Q: The target is the bacterial HTH-type transcriptional activator hxlR: MDRTMILDAYDPQCPIRNILARMSDKWSLLVIYTLSQIEKMRFGDLRRAIPDISQKMLTVTLRTLEEDGFVTRTIYPEVPPRVEYALTIRAHSLLPHIQSLIVWAKENMEPIICDRKKAAGGKR

The starting antibody Fv, numbered sequentially along each chain, is: VH: QVQLVQSGAEVKKPGASVKVSCKASGYDFTRMSIHWVRQAPGQGLEWMGRIGTLDGYTKYAPRLQDRVTMTRDTSTSTVYMELSSLRSEDTAVYYCARLENLGRNDYWGQGTTVTVSS VL: DVVMTQSPLSLPVTLGQPASISCKSSQSLDEFFPFSSLHWFQQRPGQSPRRLIYKASNRASGVPDRFSGSGSGTDFTLKISRVEAEDVGVYYCMQLDLHTATFGQGTRLEIK

Predicted starting complex, target first:
Amino acid sequence: MDRTMILDAYDPQCPIRNILARMSDKWSLLVIYTLSQIEKMRFGDLRRAIPDISQKMLTVTLRTLEEDGFVTRTIYPEVPPRVEYALTIRAHSLLPHIQSLIVWAKENMEPIICDRKKAAGGKR
Amino acid sequence: QVQLVQSGAEVKKPGASVKVSCKASGYDFTRMSIHWVRQAPGQGLEWMGRIGTLDGYTKYAPRLQDRVTMTRDTSTSTVYMELSSLRSEDTAVYYCARLENLGRNDYWGQGTTVTVSS
Amino acid sequence: DVVMTQSPLSLPVTLGQPASISCKSSQSLDEFFPFSSLHWFQQRPGQSPRRLIYKASNRASGVPDRFSGSGSGTDFTLKISRVEAEDVGVYYCMQLDLHTATFGQGTRLEIK
């Protein structure tokens, strides 16, 4: 077993743990998926496509995705400036893994919910 | 007024390659992916793949993955589909199309007939 | 991978009568964003295909209200309430997700 991989998993500053934590929230996944459907979108377009996201949350989410190289932000020097967001190649490579997880979740959703109800009912 | 206009019909020998163009107009070319779909005579529609027009990202049908290449030229708003190592079974009408899960509309090119014969 | 199976493959219909086309997918299709969805296309003789129904049940722009779609999961249906002469052609269901699309075999609608 690779010693670097073991040490990375137990290190509180492990890059893998940090990457997973930053991209595991629903807003990051929804933004990535939305941009996979429409190649580039403005901020307002993204808000309309994800109606329950707040302006503050979308701002934070886009910043995080841009910092991690999942989203590019392009400013066109118009009056007023036009700002557009698009996926990077890195983000495209992530999409099949996200889809596989969603497929698994759908296949297991009913048993998981059932078990959750049994656990809650057993505590009574 | 969205239009997809394809290059003209082609006749090819087995083993050759063909490159079909699809020129888009009436919308922001880099906003939407372009798909390629073919139809052999008397047969159904077969999806070949798609290309992202903004970044050039491609996904191909597994059956064709080793022989198909899609490219785009943003300066001319044109997508290209190249199919290599042609066989007689590749004889078909080839369509480019703008298809989307989120959209209500689709737009298709007029089709390009490719005939592969010895 | 997803397989789309249509029935019937040939559908002779008397003018003014209803028509119904079934499409079954090998995997559950969910309209839940951001997953895959089911669409219906019409191809008239000598023409490019056009979308009739998007996301299982929504009519595309300019499609007459005699066309309707229904279904979810693995079972989907396209209905034409009263067939007109212009409805002759081949009808395809298609699954579309972020990476692939898959067409059914097609159903040839003819006036008998």
């Amino acid at each position: 077993m690779d010693r670097t991989m073991i040490l990375d998993a137990y290190d509180p500053q492990c890059p893998i743990r940090n990457i997973l934590a930053r991209m595991s929230d629903k807003w990051s996944l929804l933004v990535i998926y939305t941009l996979s459907q429409i190649e580039k979108m403005r901020f307002g377009d993204l808000r309309r496509a994800i109606p329950d996201i707040s302006q503050k949350m979308l701002t934070v989410t886009l910043r995080t995705l841009e910092e991690d190289g999942f989203v590019t932000r392009t400013i066109y020097p118009e009056v007023p400036p036009r700002v557009e967001y698009a996926l990077t190649i890195r983000a495209h490579s992530l999409l099949p893994h996200i889809q596989s997880l969603i497929v698994w979740a759908k296949e297991n959703m009913e048993p998981i919910i059932c078990d959750r109800k049994k656990a809650a009912g057993g505590k009574r | 007024q969205v239009q997809l206009v394809q290059s003209g019909a082609e006749v090819k020998k087995p083993g050759a390659s063909v490159k079909v163009s699809c020129k888009a107009s009436g919308y922001d070319f880099t906003r939407m992916s372009i798909h390629w779909v073919r139809q052999a005579p008397g047969q159904g529609l077969e999806w070949m793949g798609r290309i992202g027009t903004l970044d050039g990202y491609t996904k191909y049908a597994p059956r064709l993955q080793d022989r198909v290449t899609m490219t785009r030229d943003t300066s001319t708003s044109t997508v290209y589909m190249e199919l290599s190592s042609l066989r007689s079974e590749d004889t078909a009408v080839y369509y480019c199309a703008r298809l989307e899960n989120l959209g209500r509309n689709d737009y298709w090119g007029q089709g390009t007939t490719v005939t592969v014969s010895s | 991978d997803v397989v789309m199976t249509q029935s019937p493959l040939s559908l002779p219909v008397t003018l003014g009568q209803p028509a119904s086309i079934s499409c079954k997918s090998s995997q559950s299709l969910d309209e839940f964003f951001p997953f895959s969805s089911l669409h219906w296309f019409q191809q008239r003789p000598g023409q490019s295909p056009r979308r009739l129904i998007y996301k299982a049940s929504n009519r595309a722009s300019g499609v007459p209200d005699r066309f309707s779609g229904s279904g979810s999961g693995t079972d989907f249906t396209l209905k034409i309430s009263r067939v007109e002469a212009e409805d002759v052609g081949v009808y395809y269901c298609m699954q579309l997700d972020l990476h692939t699309a898959t067409f059914g075999q097609g159903t040839r609608l003819e006036i008998k």

A: Every structure and binding effect here is a model's prediction, with nothing measured.

Q: Does heavy-chain N101D make the antibody bind the target better?

A: No, predicted binding stays about the same. In CDR-H3, the asparagine only grazes target Y33 and Q37, while the aspartate rests against Q37. That closer contact brings no clear benefit, so the starting design remains the current lead.

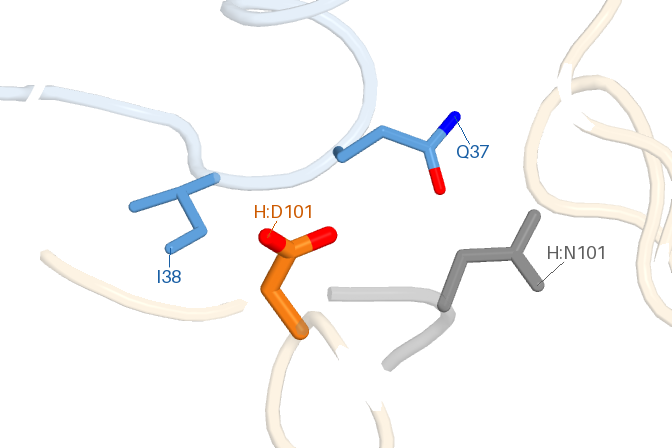
Heavy-chain N101D beside target Q37 and I38, with the old side chain gray, the new one orange and target residues blue. In every panel, a dashed line is a polar contact in that particular model; the text counts only contacts that most of the models share.

Q: Can I order heavy-chain T30I with light-chain F35Y without worrying about losing binding?

A: No, binding is expected to drop sharply. In the current lead, CDR-H1 T30 hydrogen-bonds to target K40, while CDR-L1 F35 lies against target I102 and makes a backbone hydrogen bond to target Y33. The variant cannot be placed reliably. Isoleucine lacks threonine's hydroxyl, which may matter, but either edit could be responsible.

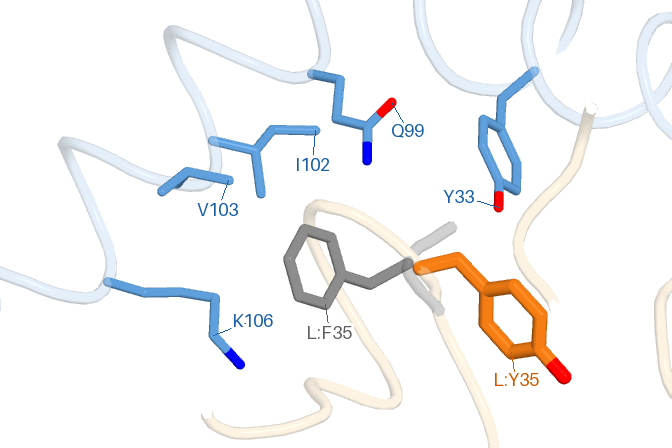
Light-chain F35Y, overlaid on the earlier design's pose, with target Y33, Q99, I102, V103 and K106.

Q: Does heavy-chain D28Y bring about stronger binding than the current lead's?

A: No, modelled binding weakens greatly. This CDR-H1 aspartate forms a salt bridge with target K40, which a neutral tyrosine cannot keep. Lost charge and added bulk are plausible causes, though there is no dependable pose to confirm them.

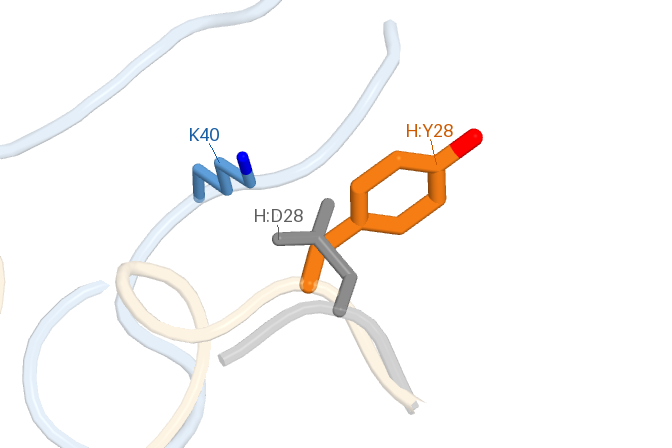
Heavy-chain D28Y, overlaid on the earlier design's pose, with target K40.

Q: Will heavy-chain G52N and Y57S let the antibody engage the target more strongly?

A: No, less strongly, by prediction. Both sit in CDR-H2, where G52 just brushes target E39 and Y57 lies against target I89 and H92. The new contacts are uncertain. Serine probably gives up the surface the ring covered, but its effect cannot be separated from the asparagine's.

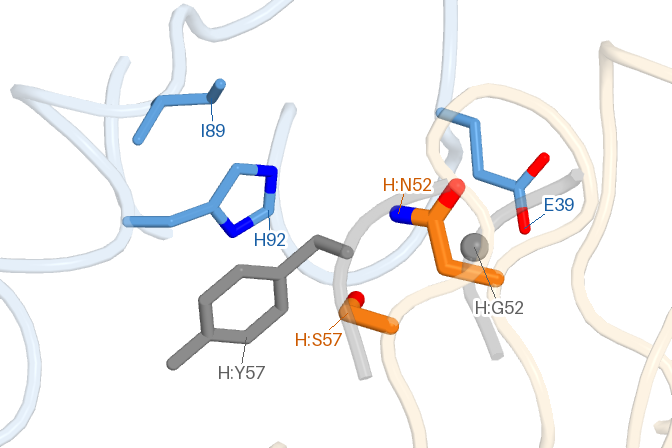
Heavy-chain G52N and Y57S with target E39, I89 and H92.

Q: Is the variant with heavy-chain D55S and L102I better, worse or the same as the current lead for binding?

A: Better in the model, and it becomes the current lead. In CDR-H2, D55 hydrogen-bonds to target H92 but holds a negative charge near target E39. The serine instead makes a backbone hydrogen bond to E39, and neighbouring heavy-chain L54 gains one too. In CDR-H3, leucine and isoleucine both rest on target Q37 and I38. Elsewhere, light-chain L98 loses its contact with target Q99. Relief of charge repulsion is the likeliest explanation, although neither edit is tested alone.

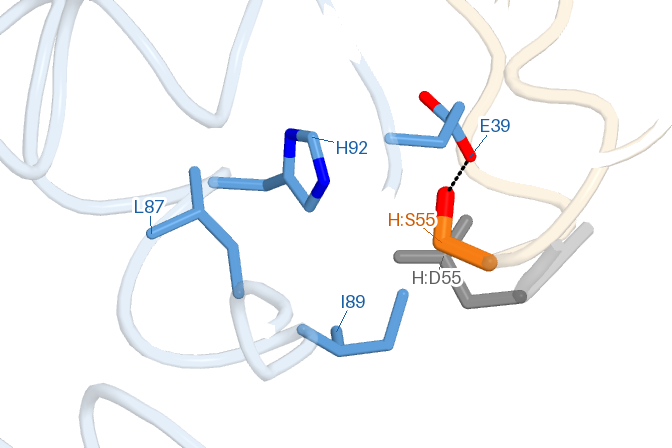
Heavy-chain D55S with target E39, L87, I89 and H92.

Q: Do heavy-chain R50L and Y57S improve binding?

A: No, this variant is predicted to bind far worse, and its placement is unreliable. R50 in CDR-H2 has only glancing contact with target S36 and H92, while Y57 covers target I89 and H92. Both variants containing Y57S lose ground, which suggests the ring matters, but removing the arginine may also contribute.

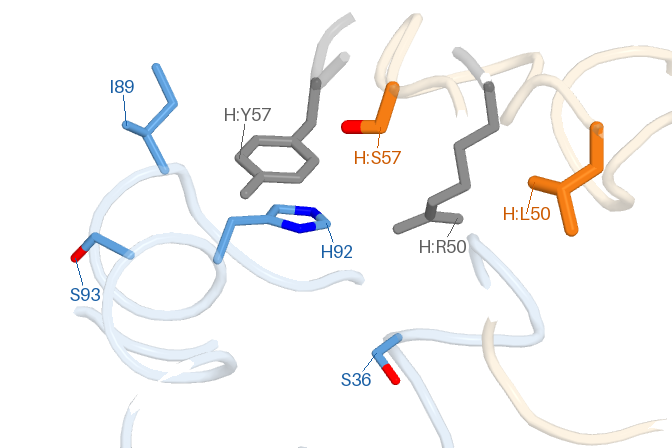
Heavy-chain R50L and Y57S with target S36, I89, H92 and S93.

Q: Can I order heavy-chain T30W with Y57F and expect to keep binding?

A: No, computed binding falls steeply, with no trustworthy pose. Phenylalanine keeps the ring that meets target I89 and H92 but drops the hydroxyl. Tryptophan replaces a small hydrogen-bond partner of target K40 with a bulky one. That looks the more disruptive edit, though the pairing leaves the cause open.

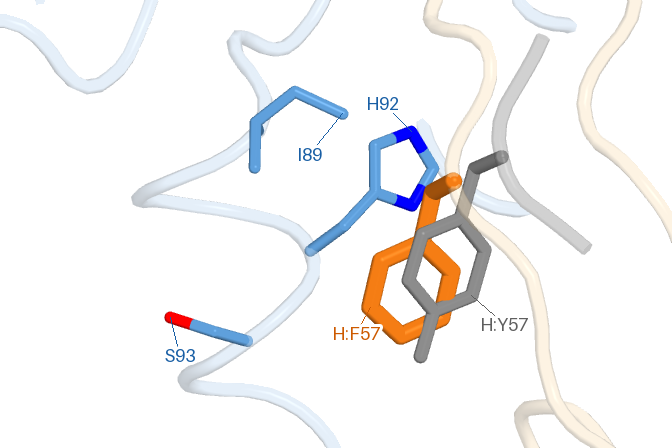
Heavy-chain Y57F with target I89, H92 and S93.

Q: Does heavy-chain G52W give stronger binding than the current lead has?

A: Yes, stronger binding is predicted, and the edit is carried forward. Where glycine hardly reaches target E39, tryptophan packs against E39 and H92 and hydrogen-bonds to the backbone of target S36. It appears to fill vacant space while offering its ring NH as a donor.

The bonds to target E39 also rearrange: heavy-chain T53 gains one, S33 switches to a backbone bond and S55 loses its own. Light-chain L98 regains contact with target Q99.

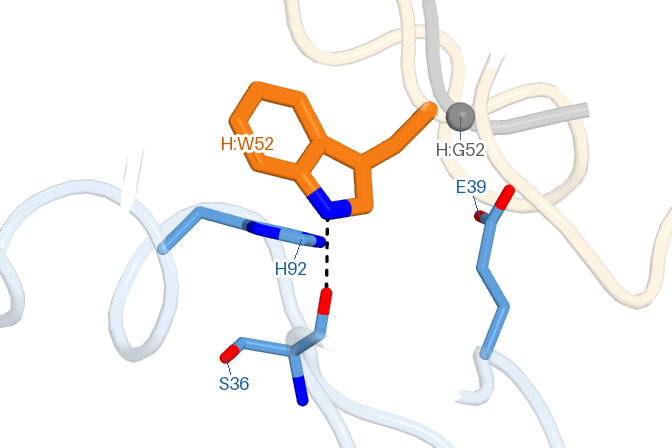
Heavy-chain G52W with target S36, E39 and H92.

Q: Will light-chain H99L let the antibody hold the target more strongly?

A: Yes, more strongly in the model, so this variant becomes the current lead. Both side chains at this CDR-L3 position sit against target L95 and P96, so the contacts alone do not explain the gain. Leucine may suit that nonpolar patch of helix better than the more polar histidine.

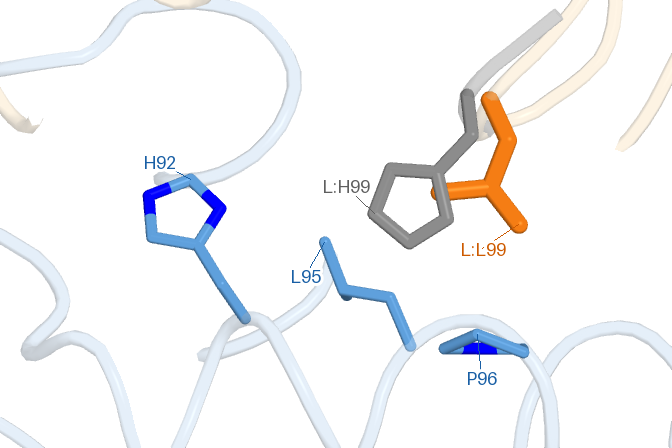
Light-chain H99L with target H92, L95 and P96.

Q: For binding, is heavy-chain D28A better, worse or the same as the current lead?

A: Worse, as computed. Alanine gives up the salt bridge to target K40 and finds no lasting contact, and heavy-chain L54 also loses its packing against K40. Since both a small and a large neutral replacement fare poorly, the negative charge probably matters.

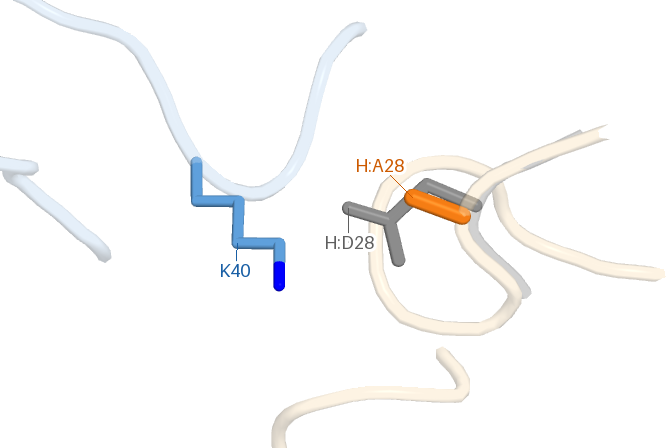
Heavy-chain D28A with target K40.

Q: Does heavy-chain W52H make the antibody bind better?

A: No, predicted binding is far worse. Histidine still touches target E39 and H92 but misses the hydrogen bond to the target S36 backbone. Heavy-chain T53 loses a bond to E39, and heavy-chain Y57 leaves target I89. A new bond from heavy-chain S33 to E39 and new contacts from light-chain D97 and L99 to target Q99 do not compensate. The smaller ring seems unable to span the site.

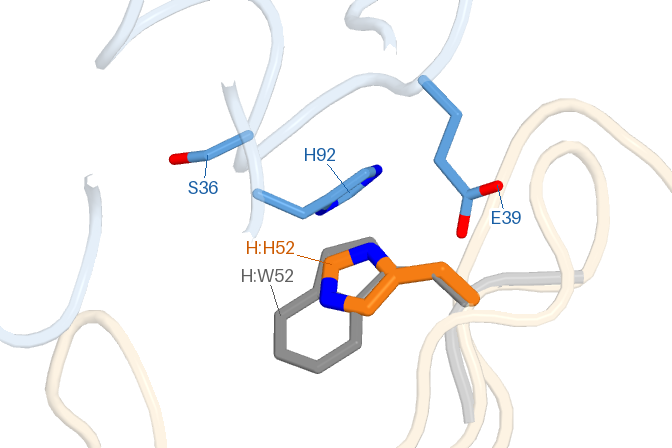
Heavy-chain W52H with target S36, E39 and H92.

Q: Can I order heavy-chain T30Y with M32G without risking binding?

A: No, a large drop is expected. In the current lead, these CDR-H1 residues hydrogen-bond to target K40 and pack against target I38, respectively. The variant has no convincing pose. Tyrosine may be too large to keep the bond, while glycine removes the packing side chain and may loosen the loop.

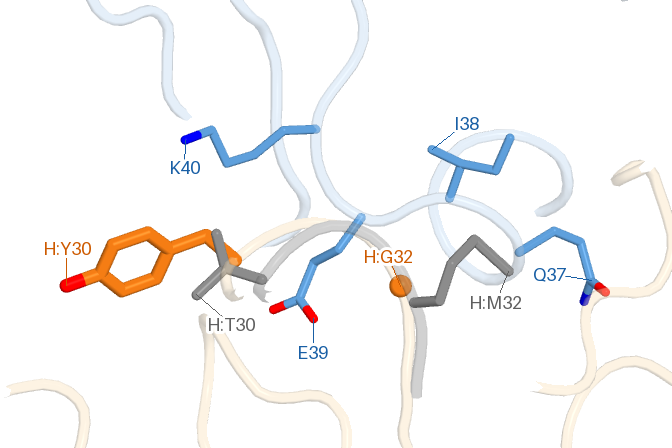
Heavy-chain T30Y and M32G with target Q37, I38, E39 and K40.

Q: Does light-chain L99W bring stronger binding than the current lead's?

A: No, modelled binding weakens. Tryptophan keeps leucine's contacts with target L95 and P96 and adds target Q99, so lost contact is not the explanation. With histidine also ranking below leucine, this patch may prefer an aliphatic side chain to a rigid aromatic one.

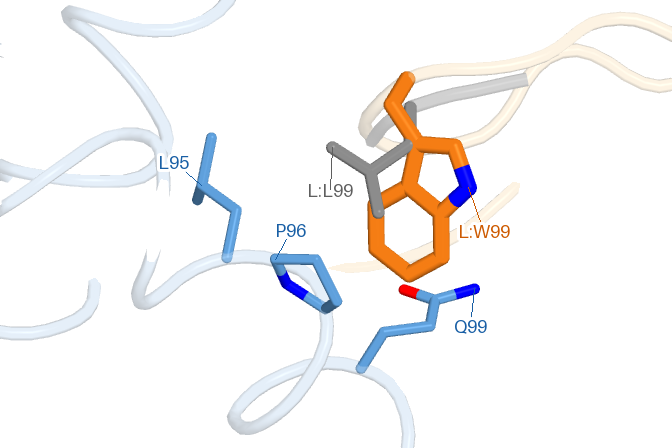
Light-chain L99W with target L95, P96 and Q99.

Q: Will heavy-chain W52E let the antibody engage the target more strongly?

A: No, far less strongly, by prediction. Glutamate still lies against target E39 and H92, and hydrogen-bonds to H92, but it loses the target S36 backbone bond and puts a negative charge beside E39. As with histidine, heavy-chain Y57 leaves target I89, while heavy-chain S33 gains a bond to E39 and light-chain D97 and L99 gain contacts with target Q99. Repulsion probably hurts, but the histidine result suggests that losing tryptophan's fit is costly in itself.

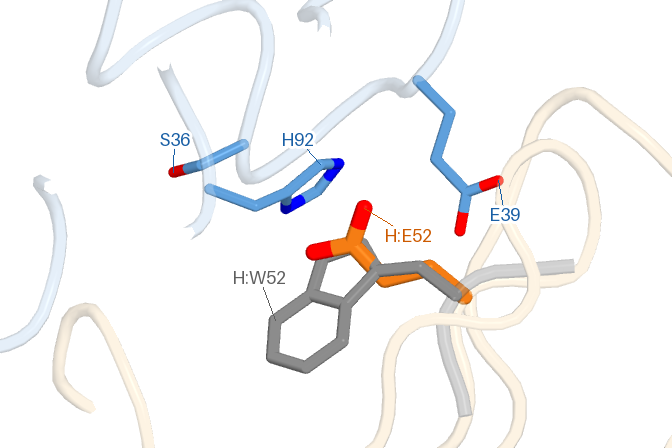
Heavy-chain W52E with target S36, E39 and H92.

Q: Which design ranks best overall?

A: The one carrying heavy-chain G52W, D55S and L102I with light-chain H99L. Its predicted binding is far better than the starting design's, with moderate confidence in the modelled interface.

Its sequence is: VH: QVQLVQSGAEVKKPGASVKVSCKASGYDFTRMSIHWVRQAPGQGLEWMGRIWTLSGYTKYAPRLQDRVTMTRDTSTSTVYMELSSLRSEDTAVYYCARLENIGRNDYWGQGTTVTVSS VL: DVVMTQSPLSLPVTLGQPASISCKSSQSLDEFFPFSSLHWFQQRPGQSPRRLIYKASNRASGVPDRFSGSGSGTDFTLKISRVEAEDVGVYYCMQLDLLTATFGQGTRLEIK

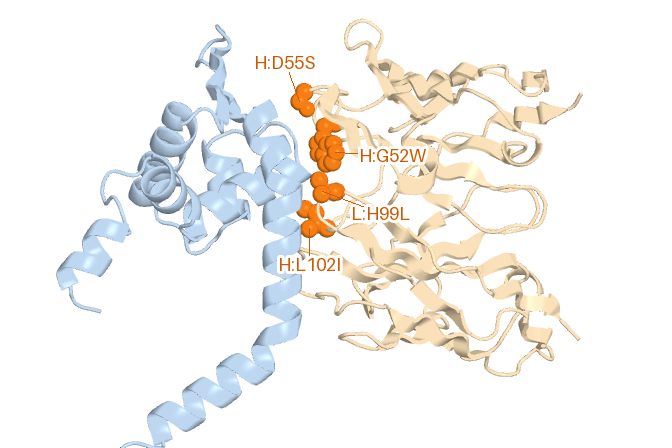
The whole final complex, with the target pale blue, the antibody pale orange and side chains that differ from the start as orange spheres.

Q: What does this target want from a binder?

A: The predictions favor a heavy chain that grips the target's I38 to K40 loop. In CDR-H1, that means acidic D28 and small, polar T30 facing target K40, with R31 and M32 against target I38. In CDR-H2, it means W52 spanning target S36, E39 and H92, neutral S55 bonding to H92, and aromatic Y57 over target I89 and H92. Support for heavy-chain T30, M32, S55 and Y57 comes from paired edits, and for R31 from contacts alone.

On the light chain, they favor nonpolar side chains against the target's helices, most clearly L99 on target L95 and P96. Light-chain F33, F35 and L98 extend that modelled surface, and light-chain D30 forms a salt bridge with target K106.

They argue against negative charge near target E39, removing the acidic partner of target K40, shrinking heavy-chain W52, or placing an aromatic ring at light-chain position 99.